# Fitting a minibinder to a bacterial nucleoside phosphorylase domain-containing protein

The site on this bacterial nucleoside phosphorylase domain-containing protein mixes exposed leucines and phenylalanines with serines and charged side chains. A binder must cover the greasy patches without crowding them or stranding polar groups away from water. All structures and binding effects described here are computed predictions, not measurements.

Target sequence: MKINNFQKTTYNPEEHNISNTLRYIAVFQLKYFSDIIMKQTKEAFNILCECEASIEAILNKEISIKFDKITLKNRVFVSFHAEKIIFSTTGNTNVDCVAILTAATAFLSEATGKAIFLTGYITYGHFYLHEERQIMCGKPYVIANQFAENIKINAIVCDKIIKQNLEEARLFTKDDSLFSQLGKSLIFDWDVPVDGSLIQGGIIKKEMFVIDWPRYSLDIFEAIRSYTVEEFYAPFQHIHGNLETLDHEKRTYIDETLLFLNHCLSKSVSLFNSTI

Starting binder sequence: GVYELLKELADIAVNSDDYYDDMDKAMRKYIEENGLSEEQQLELVLHAFQIIFTREMNPDGLPKVLAFFRRDSQ

A model of the two together, with the target as the first chain:
């Protein structure tokens, strides 16, 4: 099993801050991927290789924080476990918060553009990682994994601490910069469909914090501010079958994703339609 | 208008060593001159960060983002 940014090295664990276990964790689940594995195993493998290549390209990018540049792969480690992709930061600072938000958003945006359904959850806590042995342990993984499995929307959902830390970080510029306001609009409240009411008959809506990933996918969503379900789903049909043949759960996932997507794309209309 | 500002912000993002501060100054000038509401200011900041994100993550996509803004402004 290959782990992309856990490539074998003789690095000292202390170089990865192993004594500090507090970090940011993101768990992604490739949705409806078990069916692909069972029916088209080689295609499923190719999809995982494409995800790995996309992540490697993202991790090799530099981002600007307080006039410094950081490389994402020095801050974010990624591991693959079948239909799960796990991001973790090397540290627990606000720079690490920005790094994982940037990497996660870029990854979901690129994957969606390749017709890959993803659900992600980001949280913060004590997470133990042995890079060479591929051993992972921590409460934030258990929590994020459960949410990634049960959330039924193509999006990234965040623990409250993520939004709070982004709003407090002020890492892009000086303290009174307009960019300090990013946390108010980048991560916002949404009624998220969650499979947590099996006894009560299906999916419920919970108010949770969601990343505005569609805004950062405008090279995918050029000039279209509102999508029909047919337009949105068309690229996915090759892998997941005709829209009319989808079961209720898949259809709900797609419909809820479309509702969120169209909401995010419509938010800029007031600025352009004003008489300013 | 707004498109001309966003085009200026993109030029700053490509050409300035200090582009966070230079974009902030350009946006503040536009906000004051046009009396933008708080909601409009948040959307402008979101567009400015979108330009930076594209420049950092996928610079070849920056002309596409500008083309998107031009269509919306017309």
């Amino acid at each position: 099993m290959k782990i992309n940014n856990f490539q074998k090295t003789t690095y000292n664990p202390e170089e990865h801050n192993i004594s500090n276990t507090l970090r940011y964790i993101a768990v992604f689940q490739l949705k409806y991927f078990s069916d692909i594995i069972m029916k088209q195993t080689k295609e499923a493998f190719n999809i995982l290789c494409e995800c790995e290549a996309s992540i490697e390209a993202i991790l090799n990018k530099e981002i600007s924080i307080k006039f410094d540049k950081i490389t994402l792969k020095n801050r974010v480690f990624v591991s693959f476990h079948a239909e799960k992709i796990i991001f973790s930061t090397t540290g627990n600072t606000n720079v690490d918060c920005v790094a994982i938000l940037t990497a996660a958003t870029a990854f979901l945006s690129e994957a969606t553009g390749k017709a890959i359904f993803l659900t992600g959850y980001i949280t913060y806590g004590h997470f133990y990682l042995h890079e060479e042995r591929q051993i992972m342990c921590g409460k934030p993984y258990v929590i994020a994994n459960q949410f990634a499995e049960n959330i039924k929307i193509n999006a990234i959902v965040c623990d409250k601490i993520i939004k709070q830390n982004l709003e407090e970080a002020r890492l892009f510029t000086k303290d009174d910069s307009l960019f300090s306001q990013l946390g108010k609009s980048l991560i916002f409240d949404w009624d998220v469909p969650v499979d947590g009411s099996l006894i009560q008959g299906g999916i419920i809506k919970k108010e949770m914090f969601v990343i505005d990933w569609p805004r950062y996918s405008l090279d995918i969503f050029e000039a279209i501010r509102s999508y029909t379900v047919e337009e949105f789903y068309a690229p996915f049909q090759h892998i997941h079958g005709n829209l009319e043949t989808l079961d209720h759960e898949k259809r709900t996932y797609i419909d809820e994703t479309l509702l969120f997507l169209n909401h995010c794309l419509s938010k800029s209309v007031s600025l352009f339609n004003s008489t300013i | 208008g707004v498109y001309e500002l966003l085009k200026e912000l993109a030029d700053i993002a490509v050409n300035s060593d200090d582009y966070y501060d230079d974009m902030d100054k350009a946006m503040r000038k536009y906000i004051e001159e046009n009396g933008l509401s708080e909601e409009q200011q948040l959307e402008l900041v979101l567009h400015a960060f979108q330009i930076i994100f594209t420049r950092e993550m996928n610079p070849d996509g920056l002309p596409k983002v500008l083309a998107f803004f031009r269509r919306d402004s017309q």

The 74-residue binder meets the target chiefly through its second and third helices. Each mutant is built on, and compared with, the best design so far, called the incumbent. Swaps always refer to binder residues.

## 1. L6T, M27Y and R28H

This mutant underperforms badly in silico and yields no reliable complex. In the incumbent, binder Leu6 rests on target Phe272, Met27 covers target Leu178 and Phe179, and Arg28 hydrogen-bonds to the target's Asp176 backbone. A smaller side chain, a rigid ring or a shorter reach could each disturb these contacts, but their effects cannot be separated.

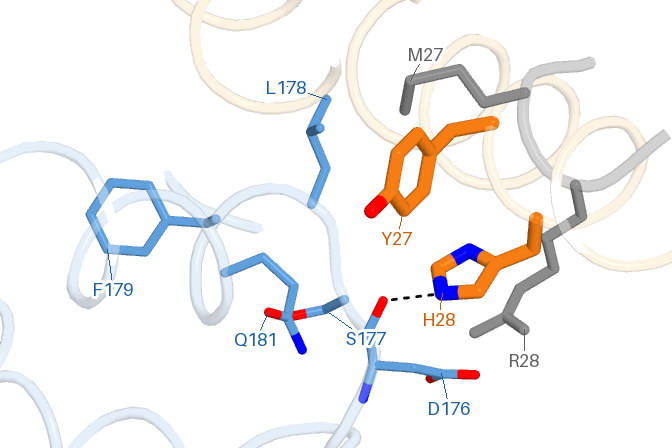
R28H and M27Y near target Asp176, Leu178 and Phe179, with old side chains gray, new ones orange and target residues blue. The close-ups each come from a single predicted structure, whose polar contacts are dashed; only those that persist from model to model count as bonds in the text.

## 2. Y20S, M27F and F49Y

These swaps are predicted to be very damaging, leaving the binder's placement uncertain. The original Tyr20, Met27 and Phe49 all meet a hydrophobic patch that includes target Phe172 and Phe179. Serine removes a ring, phenylalanine replaces a flexible chain and tyrosine adds a hydroxyl; any of these might spoil the fit.

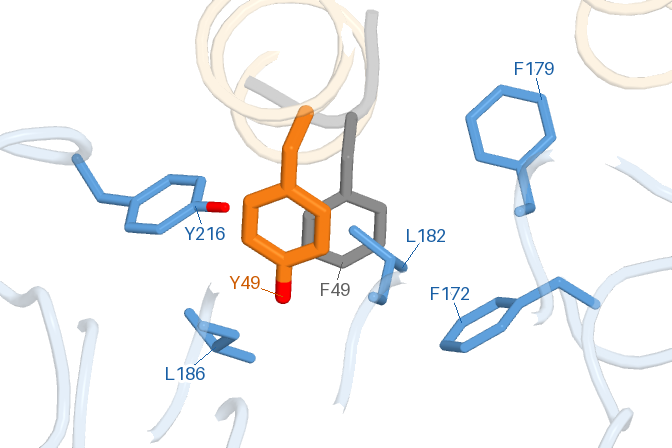
F49Y, laid onto the earlier design's pose, near target Phe172, Leu182 and Tyr216.

## 3. D24M, E39M and E56F

The mutant is predicted to bind far worse, with no dependable docking arrangement. Binder Asp24 normally hydrogen-bonds to target Ser177 and the Leu178 backbone, and Glu56 to target Ser64, while Glu39 has no steady partner. Losing these polar attachments is a plausible cause.

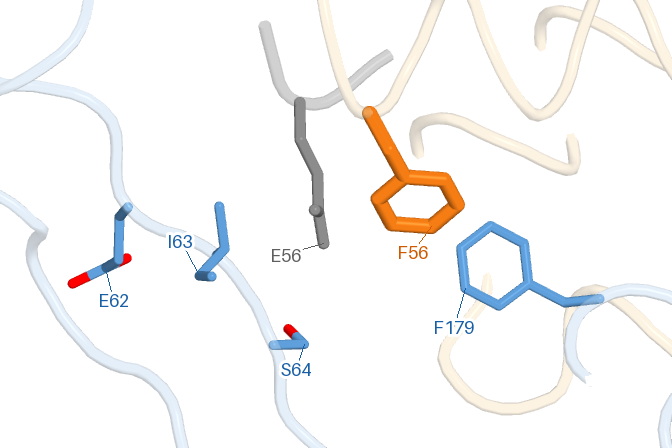
E56F near target Glu62, Ile63 and Ser64.

## 4. F49K

On its own, this swap is predicted to be severely damaging, and no trustworthy complex emerges. Binder Phe49, on helix 3, sits among target Phe172, Leu182 and Tyr216. Lysine probably fails because it trades an aromatic ring for a charge that is costly to bury.

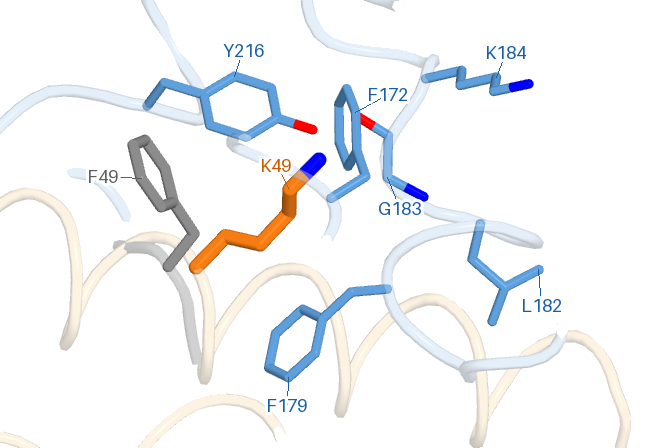
F49K near target Phe172, Leu182 and Tyr216.

## 5. F49M, Q50D and F53M

In silico, this combination falls far below the incumbent and finds no convincing position. Binder Phe49, Gln50 and Phe53 all contact target Tyr216, and Gln50 also hydrogen-bonds to the target's Arg215 backbone. Methionines lack the broad faces of rings, and aspartate is short and charged, so the whole cluster may loosen.

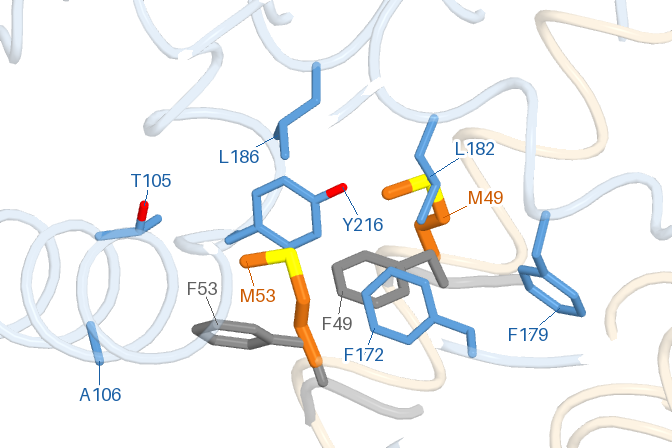
F49M and F53M, laid onto the earlier design's pose, near target Ala106, Leu182 and Tyr216.

## 6. L44A

This mutant is predicted to bind much worse, and its complex cannot be modelled with confidence. Binder Leu44 only grazes target Leu271, so the contacts do not explain the loss. The leucine may instead support the binder's own fold.

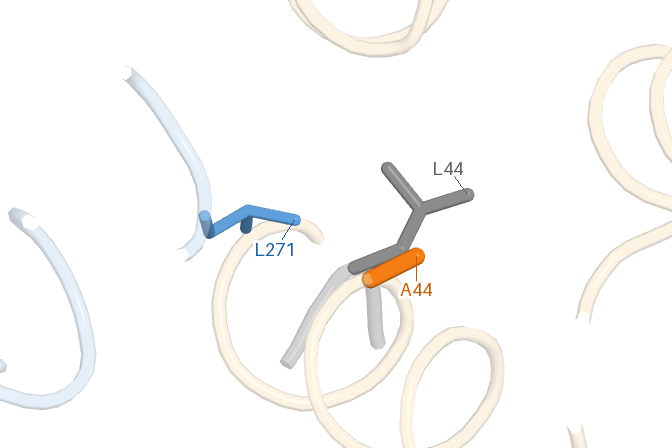
L44A near target Leu271.

## 7. L36F

The swap is predicted to be tolerated, with no clear gain. In the loop before binder helix 3, Leu36 touches target Ile276, whereas phenylalanine meets target Leu271. One hydrophobic contact apparently substitutes for another, and the starting design remains the incumbent.

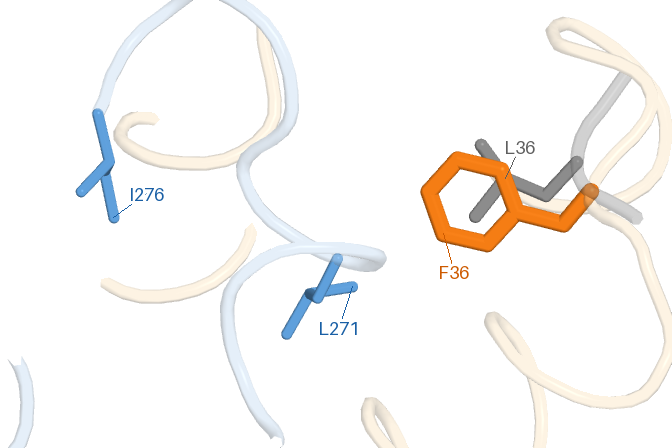
L36F near target Leu271 and Ile276.

## 8. D24E

This mutant is level with the incumbent in silico and is not retained. The longer carboxylate side chain keeps the hydrogen bonds to target Ser177 and the Leu178 backbone. The binder shifts, gaining some contacts and losing others, which suggests that the bonding group matters more than its exact reach.

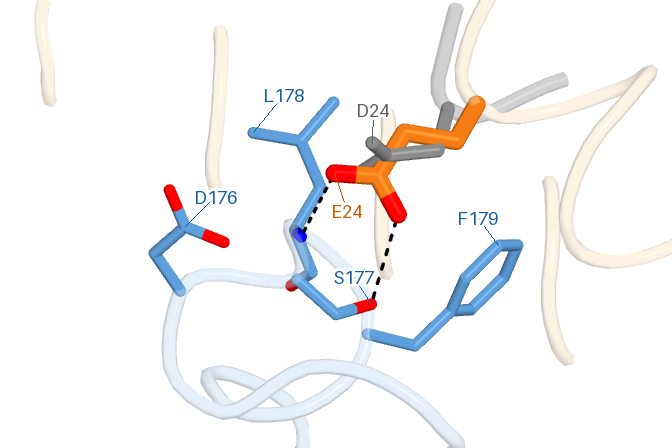
D24E near target Ser177 and Leu178.

## 9. L46A

The mutant outperforms the incumbent by a wide margin in silico and replaces it. Binder Leu46, midway along helix 3, lies against target Ser185, Leu186 and Arg215. Alanine keeps only the Arg215 contact, while binder Glu43 gains one with target Leu271. The leucine probably crowds this spot, so trimming it may let the helix settle more comfortably.

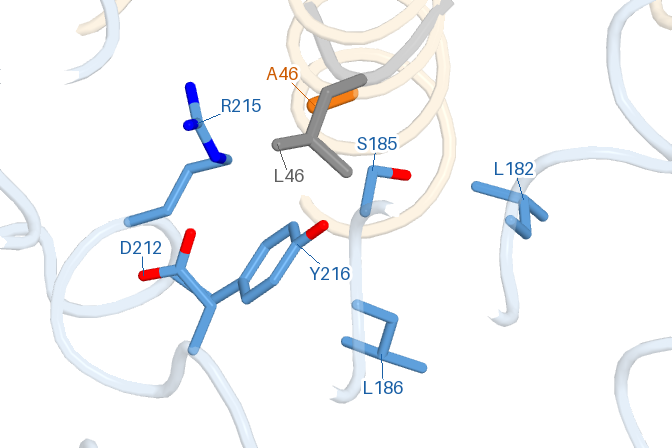
L46A near target Ser185, Leu186 and Arg215.

## 10. E39K, L44T and N58S

Added to L46A, these swaps are predicted to be highly damaging, and the binding arrangement becomes unreliable. Binder Glu39 and Leu44 only brush target Ser270 and Leu271, respectively, while Asn58 rests on target Leu218. Shrinking Leu44 is a suspect, given L44A, but the charge reversal and the shorter loop residue may contribute.

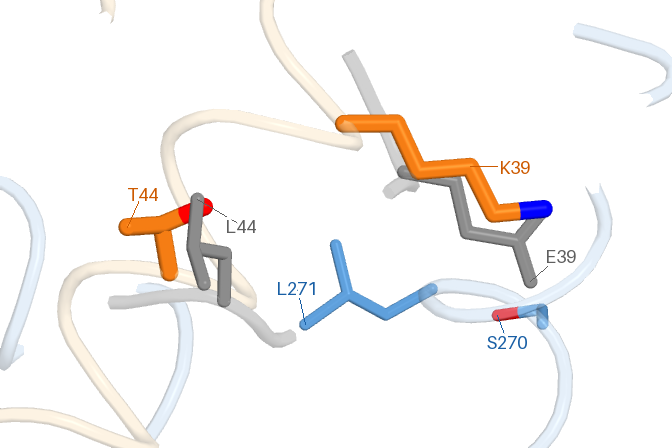
E39K and L44T near target Ser270 and Leu271.

## 11. D18N, M57F and F68I

This mutant is predicted to bind worse. Binder Asn18 now leans on target Phe67, and Phe57 adds target Ala106 to methionine's contacts. However, Ile68 loses the hold that Phe68 has on target Phe221 and Ile224. The binder also shifts, and its Glu56 loses the bond to the target's Ser64 backbone. These losses may outweigh the gains.

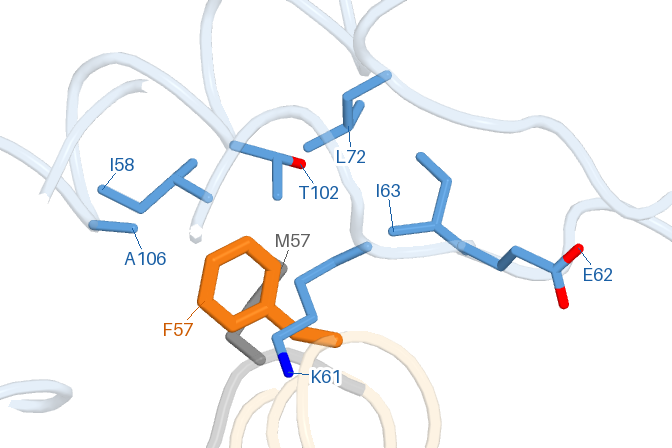
M57F near target Ile58, Lys61, Leu72, Thr102 and Ala106.

## 12. D21N, L36P and A46L

The combination underperforms heavily in silico. Binder Asn21 loses aspartate's hydrogen bond to target Thr173, and Pro36 has no steady partner. Restored Leu46 again meets target Ser185 and Leu186, while binder Glu43 leaves target Leu271. This mirrors mutant 9 and supports the crowding explanation, though the other swaps may share responsibility.

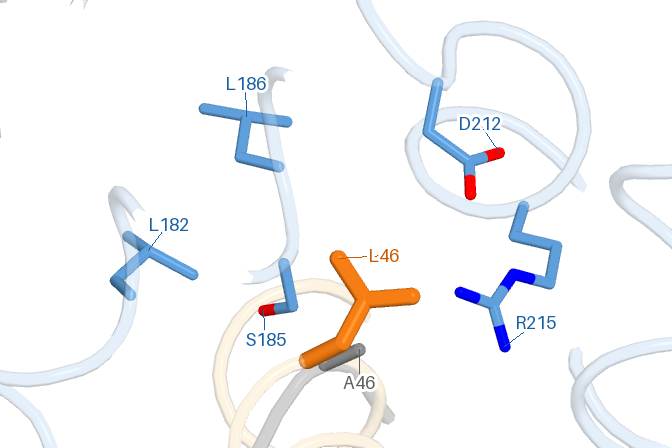
A46L near target Ser185, Leu186 and Arg215.

## 13. Q50N, R71K and D72S

Predicted binding is far worse for this mutant. The shorter Asn50 still touches target Tyr216 but loses the hydrogen bond to the target's Arg215 backbone. On binder helix 4, Lys71 loses arginine's bond to the target's Glu222 backbone, and Ser72 leaves target Phe272. The binder shifts, plausibly because several attachments weaken together.

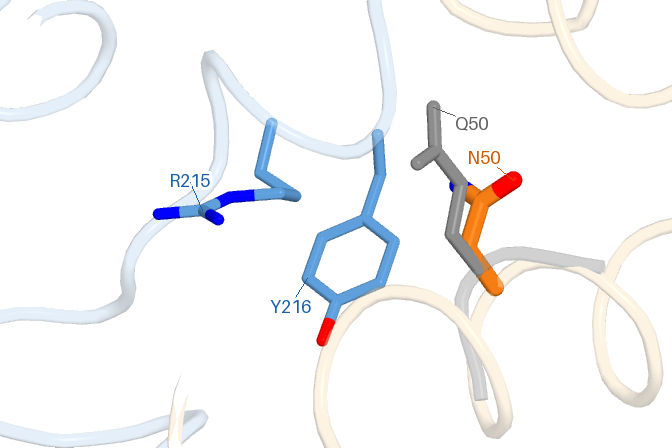
Q50N near target Arg215 and Tyr216.

## 14. F53L

This swap is predicted to be damaging. Binder Phe53 spans target Thr102, Thr105, Ala106 and Tyr216, whereas leucine reaches only Tyr216 and the binder moves. Hydrophobicity alone seems insufficient here; the ring's size and shape probably count too.

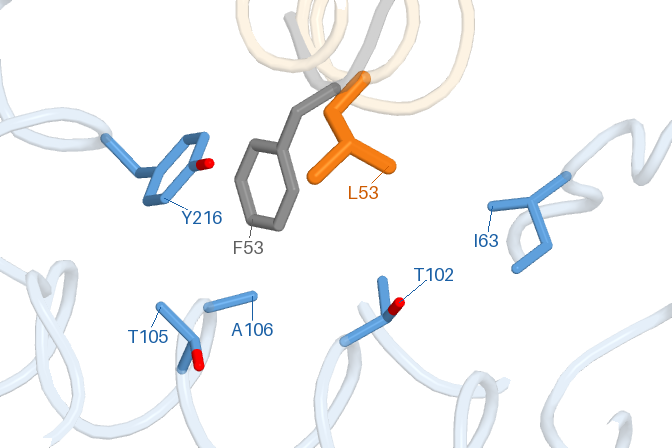
F53L near target Thr102, Thr105, Ala106 and Tyr216.

## 15. Y19T, R28N and Q50W

Together these swaps are predicted to be tolerated, but the incumbent stays. Binder Thr19 and Asn28 lose the hydrogen bonds to target Ser64 and the Asp176 backbone, respectively. Trp50 keeps the bond to the target's Arg215 backbone and also reaches target Leu218. Either the lost bonds matter little or the new packing offsets them.

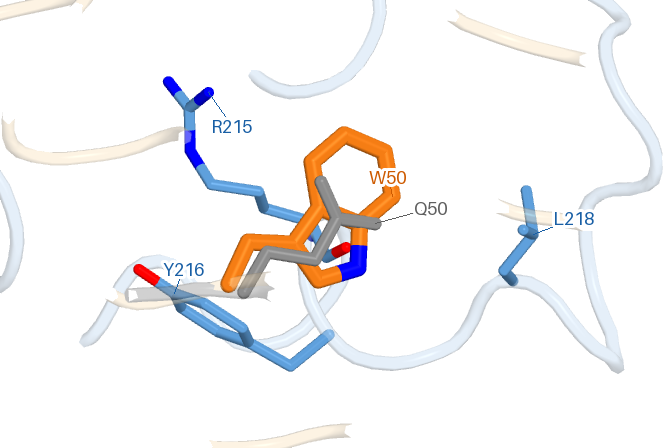
Q50W near target Arg215, Tyr216 and Leu218.

## 16. H47N, F69Y and D72A

This mutant is predicted to bind better and becomes the incumbent, carrying L46A with it. Binder Asn47 keeps histidine's hydrogen bond to target Arg215 but gives up target Ser268 and Phe272. Tyr69 stays against Phe272, and Ala72 touches both that ring and target Val269. Removing a charge beside these nonpolar residues may help, although no swap is tested alone.

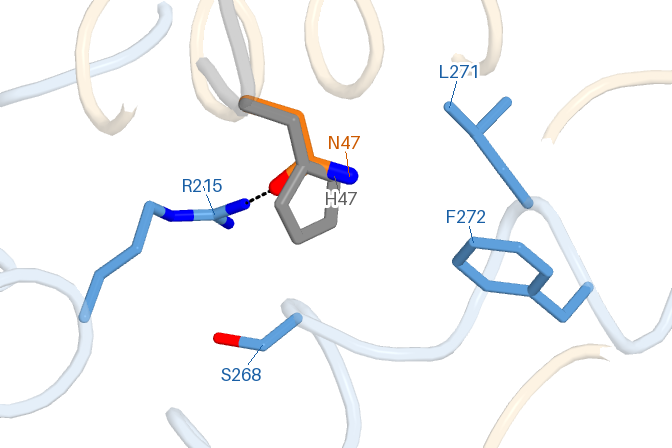
H47N near target Arg215, Ser268 and Phe272.

## 17. M57I

The swap is predicted to be neutral and is not kept. At the end of binder helix 3, isoleucine retains methionine's contacts with target Lys61 and Thr102 but loses target Ile58 and Leu72. Binder Tyr69 meanwhile gains target Phe221, perhaps compensating.

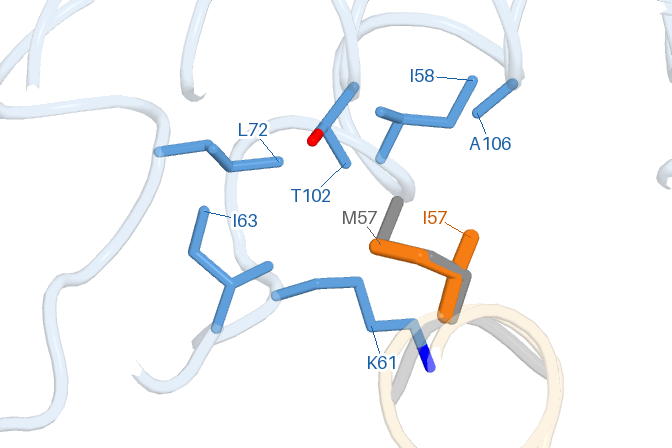
M57I near target Ile58, Lys61, Leu72 and Thr102.

## What the target asks of a binder

The best design is mutant 16, which carries L46A, H47N, F69Y and D72A and is predicted to bind far better than the start.

Final binder sequence: GVYELLKELADIAVNSDDYYDDMDKAMRKYIEENGLSEEQQLELVANAFQIIFTREMNPDGLPKVLAFYRRASQ

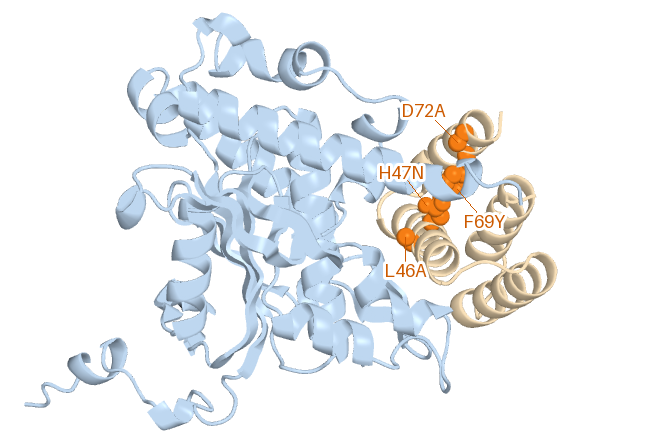
The final complex, with the target pale blue, the binder pale orange and side chains that differ from the start as orange spheres.

The predictions favor a hydrophobic center on binder helix 3: Phe49 against target Leu182 and Tyr216, Phe53 across target Thr102, Thr105 and Ala106, and a small alanine at position 46 facing target Arg215. Leu44 is worth keeping despite its modest contact. Binder Tyr20 and Met27 cover target Phe179, and Phe68, Tyr69 and Ala72 line the patch around target Phe221, Val269 and Phe272, although these are tested only in combinations.

Around this center, the models favor hydrogen-bonding side chains: aspartate or glutamate at binder position 24 for target Ser177 and Leu178, Glu56 for target Ser64, and a donor at position 50 long enough to reach the target's Arg215 backbone. Binder positions 36 and 57 accept some hydrophobic variation. The clearest things to avoid, on these predictions, are a buried charge at 49, leucine's bulk at 46, and smaller side chains at 44 or 53.